Mutations in a minibinder against a bacterial NADAR domain-containing protein

The target is a bacterial NADAR domain-containing protein: MYPDTDEQLNYATEETIYFFTPAFHPLDNFSAHAIEVWGVLFPTVEHAYQWKKFSLTRPDIAEQILLARSPDAVKKISDPNISNQPEDWHERRVSIMEEILRVKAEQHEDVREILKKTETRRIIENSPIDNFFGGGPDGNGKNIVGELWMKIRDELSTNID

The starting minibinder is: MSLAKGMYKTMLENKEFLEDVLKDGDVDVQDVMDKLKKAIEDGDKDEVKKVIEKFIDSFFDFIDSIGKPNASKKAYNASLNAIYYLDKLLNRLQ

A model of the two together, with the target as the first chain:
């Protein structure tokens, strides 16, 4: 049964878990799950991801990102600065995201518990815009975040014992 | 104004939880709801934004009062989620 709420982008079927930021689902990059990675404590995955984008070449931008009051505030800082991202960022971004999500699962039991509850269902970041990390407006996006969560979930099932 | 009505509905549905989380602060959840309702009735988008900004400030004040995350992890995380939700509303109201 699909939820009948203002947050249409988060719901579940027998086959699929859909999540996106308005509901702050624990698998969402915007959820309030602080992570410690690279010796820095980040309020959210979004903080960590966008910080890493700028940390070496534009530490002034990275500092603003780290201090942002919310993940939406992070995007307000990072989106206008896309021309300042490293030339090789597109080659690195998937591995960086994977590292961050593994740390999030390692550091938060409730994230691991929710991954277990998804069982074998597809996990989709139901972004209406993002065709790379998310499923995009028509569901044909690459869904890299969802793919990474399914990979991490499968590894957790193998290693629980 | 539909976003503001959604916020009011959400606060109404979660009033006891909000009051429990903020019980040690100087936040009167009913007062916030009353101000939001009046701003909605008046069609005053600027006042809606001011109410939201003040409510965000209240959660930050609460977080400061309880200290680091380990002191009350559940209330701390709930407060951050509320801040992130309210900031998203502000962005969508612009």
């Amino acid at each position: 049964m699909y939820p009948d709420t203002d947050e249409q982008l988060n719901y579940a079927t027998e086959e699929t878990i859909y999540f996106f930021t308005p509901a702050f689902h624990p698998l969402d990059n915007f959820s309030a799950h602080a992570i410690e990675v690279w010796g820095v404590l980040f309020p959210t995955v979004e903080h960590a991801y966008q910080w890493k984008k700028f940390s070496l070449t534009r530490p002034d931008i990275a500092e603003q990102i780290l201090l942002a009051r919310s993940p939406d505030a992070v995007k307000k800082i990072s989106d206008p600065n896309i021309s300042n991202q490293p030339e090789d960022w597109h080659e690195r971004r998937v591995s960086i995201m994977e590292e961050i999500l593994r740390v999030k699962a390692e550091q938060h039991e409730d994230v691991r518990e929710i991954l277990k509850k998804t069982e074998t269902r597809r996990i989709i970041e139901n972004s209406p815009i993002d065709n790379f990390f998310g499923g995009g407006p028509d569901g044909n996006g690459k869904n890299i975040v969802g793919e990474l969560w399914m990979k991490i979930r499968d590894e957790l099932s193998t290693n629980i014992d | 104004m539909s976003l503001a009505k959604g916020m009011y509905k959400t606060m109404l549905e979660n009033k006891e939880f909000l009051e429990d989380v903020l019980k040690d602060g100087d936040v009167d959840v009913q007062d916030v709801m009353d101000k939001l309702k009046k701003a909605i009735e008046d069609g005053d988008k600027d006042e809606v934004k001011k109410v939201i900004e003040k409510f965000i400030d209240s959660f930050f004040d609460f977080i400061d009062s309880i200290g680091k995350p380990n002191a009350s992890k559940k209330a701390y995380n709930a407060s951050l989620n509320a801040i992130y939700y309210l900031d998203k509303l502000l962005n969508r109201l612009q």

All structures and outcomes here come from computation, not from measurement.

F60A+L80I appears detrimental to predicted binding relative to the starting design, the first template. There, binder Phe60 in helix 3 rests against target Arg69, and Leu80 in helix 4 against target Ala32. The variant cannot be placed reliably on the target, so the cost of each mutation is unclear.

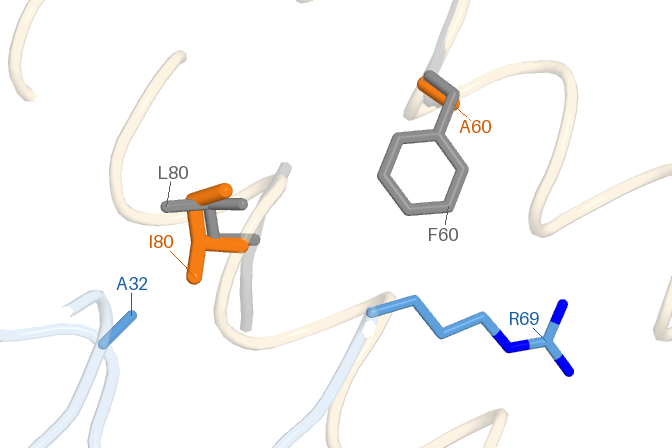
F60A+L80I laid onto the template's pose near target Ala32 and Arg69, with old side chains gray, new ones orange and target residues blue. Dashes in these pictures mark polar contacts in a single prediction; the description keeps to bonds found in a majority of the models.

If F60Y+N91I were made, binding would probably be compromised. Tyrosine adds a hydroxyl to the ring beside target Arg69, while isoleucine cannot make binder Asn91's hydrogen bond to target Lys76. Losing that bond may matter, but no dependable pose emerges to confirm it.

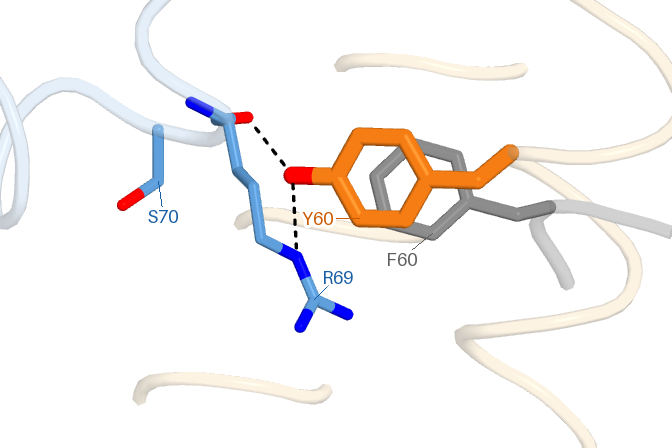
F60Y near target Arg69 and Ser70.

The I83E+K88L mutations are predicted to compromise affinity. Binder Ile83 only grazes target Arg69, whereas Lys88 hydrogen-bonds to target Thr21, lies against Pro22 and forms a salt bridge with Asp72. Leucine can supply neither polar interaction, a plausible cost, although the variant's placement is uncertain.

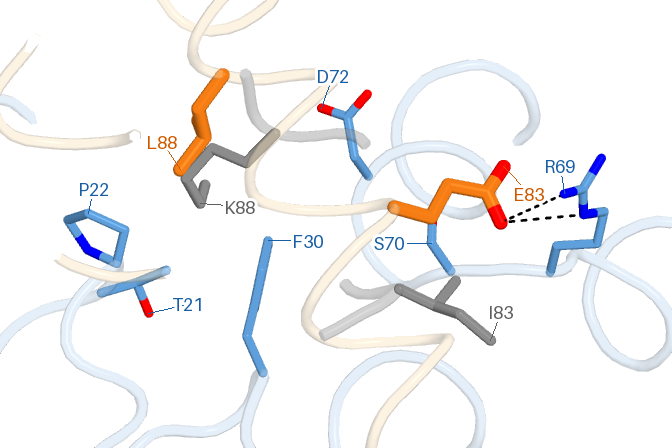
I83E+K88L near target Thr21, Pro22, Arg69 and Asp72.

Let's talk about Y84M+D87L. It is expected to hurt binding. Binder Tyr84 nestles among target Phe24, Ala32, Thr44, Ser70 and Pro71, while binder Asp87 pairs with target Arg69 and hydrogen-bonds to Ser70. The variant docks unconvincingly, perhaps because it gives up both a broad ring and a polar anchor.

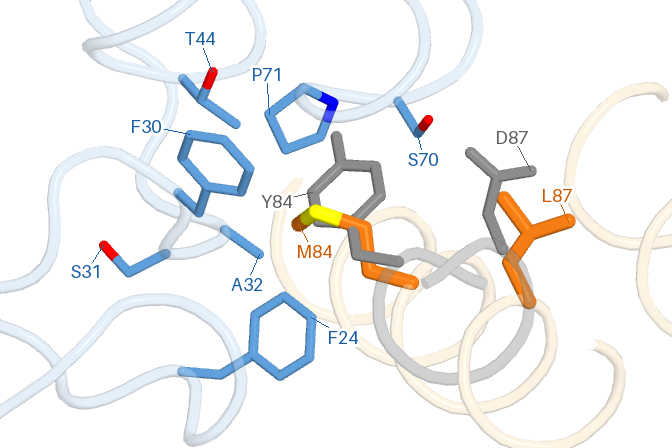
Y84M+D87L near target Phe24, Ala32, Thr44, Ser70 and Pro71.

N81F+K88W appears beneficial to predicted binding and becomes the template. Binder Phe81 trades asparagine's hydrogen bond to the target Ala32 backbone for contact with target Phe24. Binder Trp88 gives up lysine's polar bonds but spreads over target Tyr2, Thr21, Pro22 and Phe24, a ring-rich patch that plausibly suits an indole. The pose also shifts: binder Asn91 hydrogen-bonds to target Asp72, and binder Arg92 meets target Tyr2 and pairs with Asp72. Neither mutation can take sole credit.

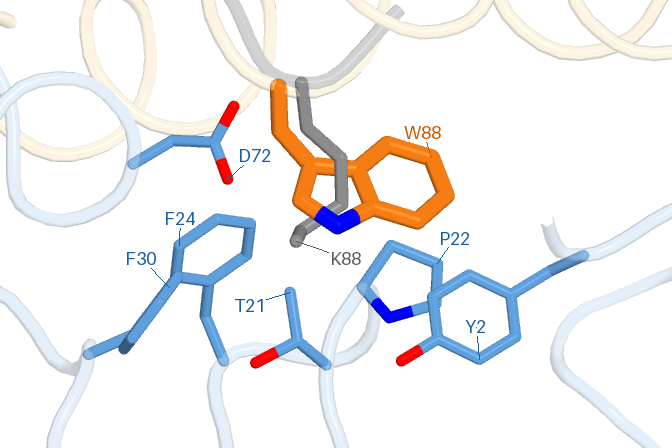
K88W near target Tyr2, Thr21, Pro22 and Phe24.

If L80Y+D87P were made, binding would probably be severely compromised. Binder Leu80 now only brushes target Ala32, but Asp87 still bonds to target Arg69 and Ser70. Proline removes that carboxylate and may distort helix 4, while tyrosine adds bulk. Without a trustworthy pose, these explanations remain inferences.

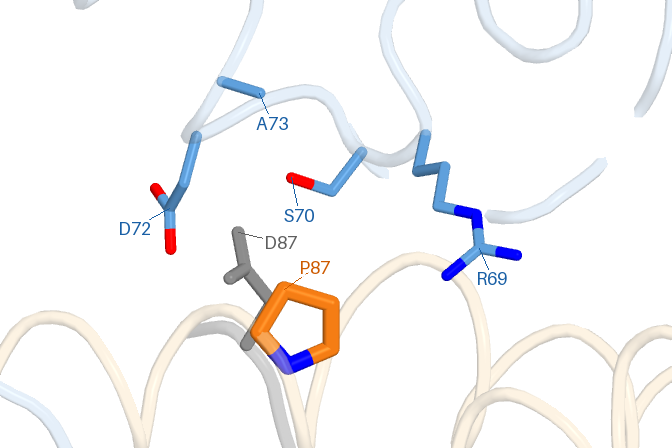
D87P near target Arg69, Ser70, Asp72 and Ala73.

The F81K+Y84E mutations sharply reduce predicted affinity. Both binder rings lie against target Phe24 in the template, and Tyr84 also reaches target Ala32, Thr44, Ser70 and Pro71. No reliable complex emerges, possibly because charged side chains are costly to bury against this largely nonpolar surface.

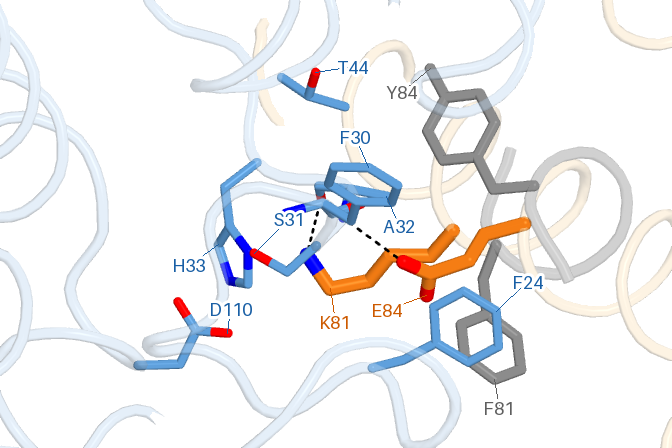
F81K+Y84E near target Phe24, Ala32, His33 and Thr44.

Let's talk about I56V+F60V. It leaves predicted binding about the same, and the template stays. Both original binder residues lean on target Arg69; Val56 still does, while Val60 hardly reaches it. Binder Asp57 gains a salt bridge to that arginine and Ile83 settles against it, perhaps offsetting the lost ring and Trp88's lost contacts with target Tyr2 and Phe24.

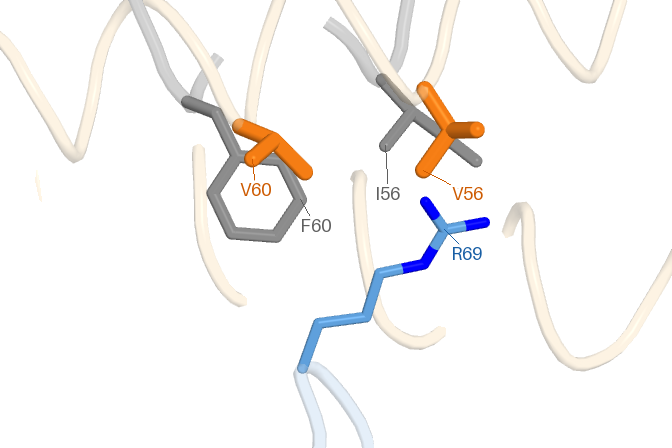
I56V+F60V near target Arg69.

F60V+Y85L appears detrimental to modelled binding. Binder Val60 loses phenylalanine's hold on target Arg69, while Leu85 touches target Phe24 as tyrosine does. Since F60V is tolerated alongside I56V, Leu85 may be responsible, but the compensating contacts with Arg69 are also absent here.

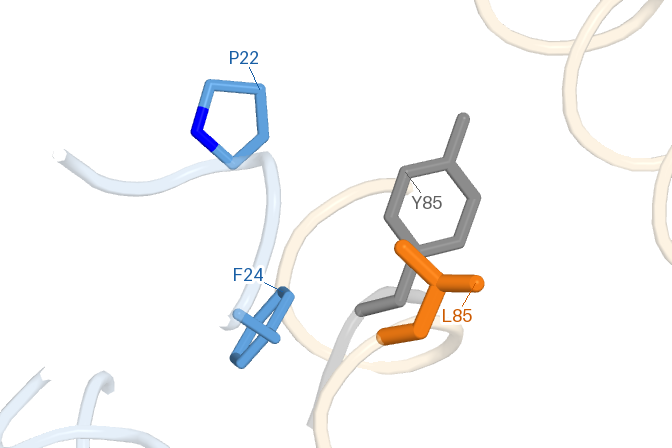
Y85L near target Pro22 and Phe24.

If F60E+L90I were made, binding would probably be weakened. Binder Glu60 replaces ring packing with a salt bridge to target Arg69, and binder Asp57 gains one too. However, binder Ile56 loses its contact with that arginine, and Ile90 lacks leucine's faint touch on it. Extra charge pairing may not repay the lost packing.

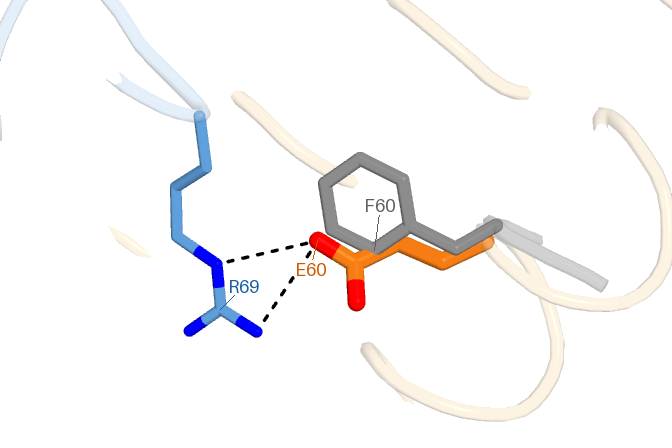
F60E near target Arg69.

The F60I+N77I mutations are predicted to spare affinity and are not carried forward. Binder Ile60 only skims target Arg69, Ile77 is as marginal at target Ala32 as asparagine, and Trp88 loses touch with target Phe24. An aromatic ring at binder position 60 therefore seems dispensable.

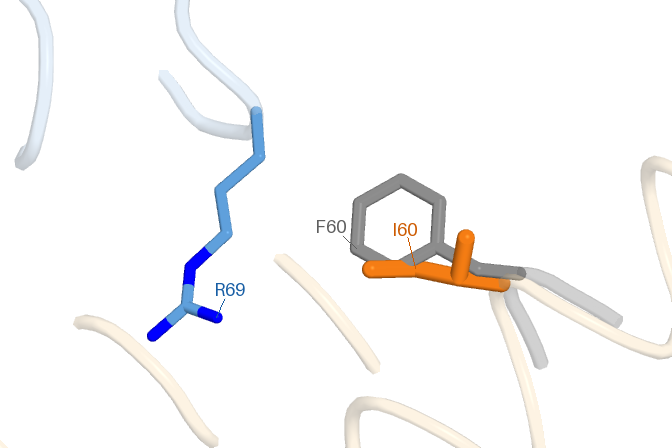
F60I near target Arg69.

Let's talk about I56W+Y85F. It is expected to hurt binding badly. In the template, binder Ile56 meets target Arg69 and binder Tyr85 meets target Phe24. Tryptophan may crowd the first site, while phenylalanine removes only a hydroxyl at the second, but the variant has no credible pose in which to check this.

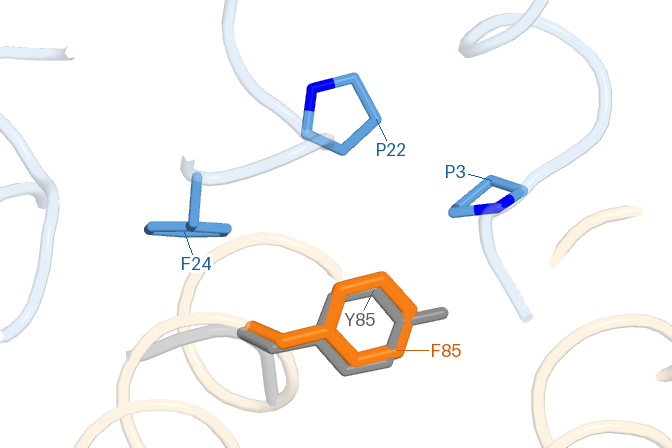
Y85F near target Pro3, Pro22 and Phe24.

N77Y+Y85K appears strongly beneficial to predicted binding and becomes the template. Binder Lys85 keeps the contact with target Phe24 and adds a salt bridge to Asp6 and a hydrogen bond to the Pro22 backbone. Its hydrocarbon stem and charged tip seem well matched to a nonpolar patch with an acidic edge. Binder Tyr77, like asparagine, scarcely reaches target Ala32. Target Arg69 also changes partners, pairing with binder Asp57 and Asp61 in place of Asp87 and leaving Ile56.

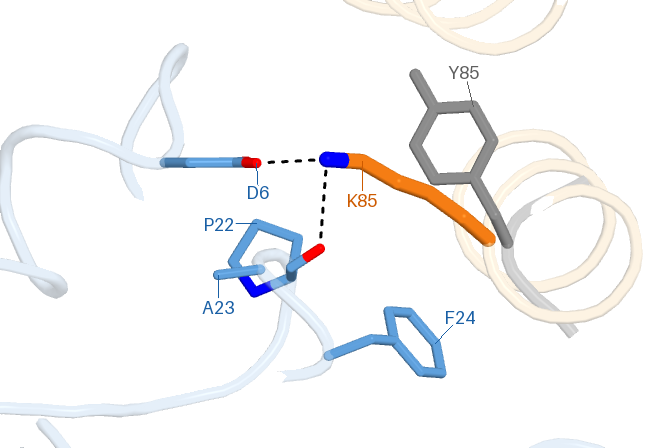
Y85K near target Asp6, Pro22 and Phe24.

If F59Y+F81N were made, binding would probably be improved, and this variant becomes the template. The restored binder Asn81 exchanges ring packing on target Phe24 for hydrogen bonds to the backbone of Phe24 and Ala32, and rests against Ala32. Binder Tyr77 settles onto target Ala32 and His33, and binder Ser2 onto target Asp4. Binder position 59 has no lasting target contact before or after, though an indirect effect is possible. The result hints that the earlier N81F+K88W gain owes more to tryptophan.

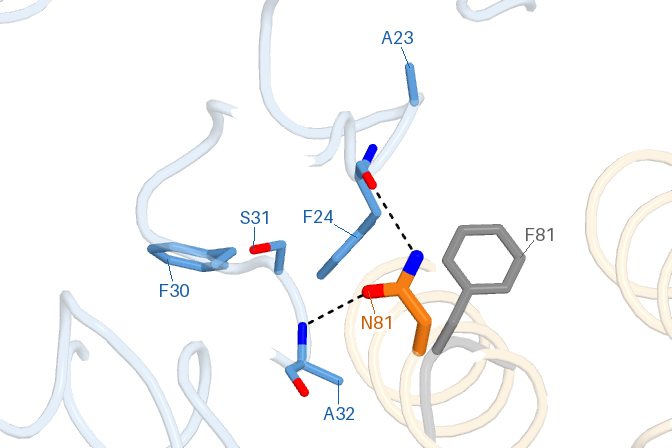
F81N near target Phe24, Phe30, Ser31 and Ala32.

The F60E+R92L mutations greatly compromise predicted affinity. Binder Glu60 keeps contact with target Arg69 and adds a salt bridge, but Leu92 loses both arginine's packing against target Tyr2 and its pairing with Asp72. That loss is the visible suspect, although F60E also figures in an earlier setback.

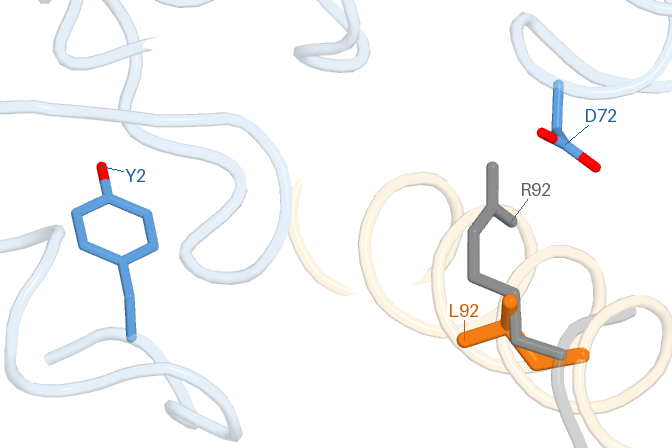
R92L near target Tyr2 and Asp72.

Let's talk about N91D+R92Y. It is predicted to hurt binding greatly. Binder Asn91 hydrogen-bonds to target Asp72 and Lys76; aspartate pairs with Lys76 but puts a negative charge beside Asp72. Binder Tyr92 stays against target Tyr2 but loses the Asp72 salt bridge, and binder Ser2 loses its packing against target Asp4. Both mutations plausibly worsen the charge match around Asp72.

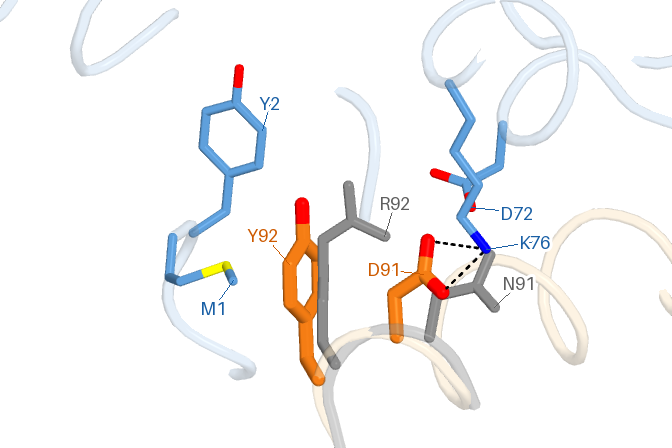
N91D+R92Y near target Tyr2, Asp72 and Lys76.

Y77H+K85R appears inconsequential for predicted binding, so the template stays. Binder His77 retains contact with target Ala32 and His33 and adds a hydrogen bond to the Ala32 backbone. Binder Arg85 reproduces lysine's bonds to target Asp6 and Pro22 and its contact with Phe24, suggesting that either long cation serves.

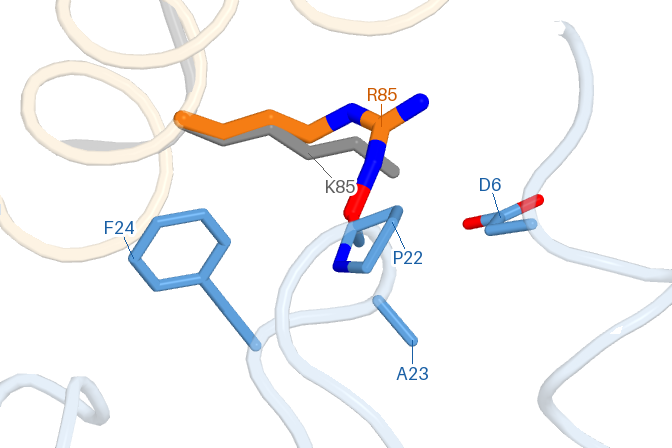
K85R near target Asp6, Pro22 and Phe24.

If Y77N+K85R were made, binding would probably be essentially untouched, and the template is kept. Binder Arg85 again stands in for lysine, while Asn77 gives up nearly all of tyrosine's contact with target Ala32 and His33. This suggests that position 85 accounts for most of the N77Y+Y85K gain.

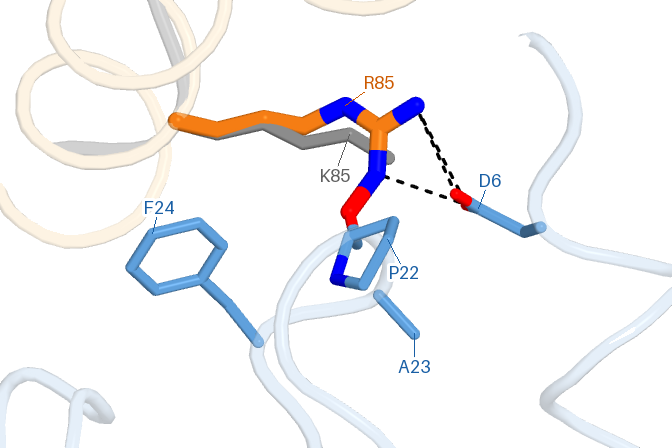
K85R beside target Asp6, Pro22, Ala23 and Phe24.

The best design carries F59Y+N77Y+Y85K+K88W and is predicted to bind far better than the start: MSLAKGMYKTMLENKEFLEDVLKDGDVDVQDVMDKLKKAIEDGDKDEVKKVIEKFIDSYFDFIDSIGKPNASKKAYYASLNAIYKLDWLLNRLQ

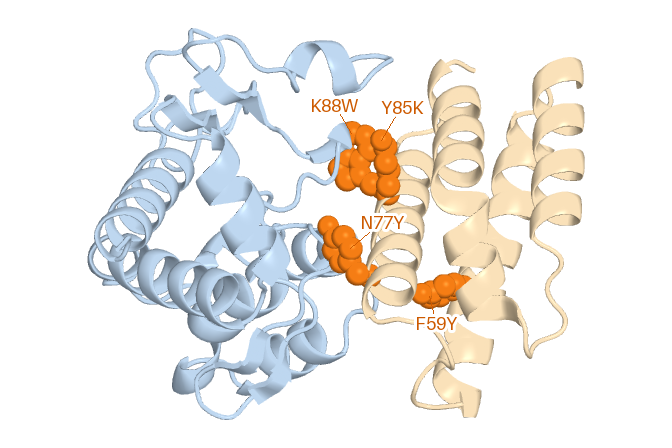
The final complex, with the target pale blue, the binder pale orange and side chains that differ from the start as orange spheres.

The predictions favor an interface carried by binder helix 4, although paired mutations leave individual preferences inferred. Large aromatics suit its center, with Tyr84 among target Phe24, Ala32 and Pro71, and Trp88 across target Tyr2, Pro22 and Phe24. Around them, the binder does best with lysine or arginine at 85 for target Asp6, asparagine at 81 for the target backbone, aspartate at 87 for target Ser70, and Asn91 and Arg92 for target Asp72. Binder position 77 is permissive. In helix 3, Asp57 and a nonpolar residue at 60 suit target Arg69.

The predictions disfavor variants that replace binder Tyr84, put proline in helix 4, or place tryptophan at 56 or glutamate at 60. They also argue against removing the positive charge at 92 or adding a negative one at 91, beside target Asp72.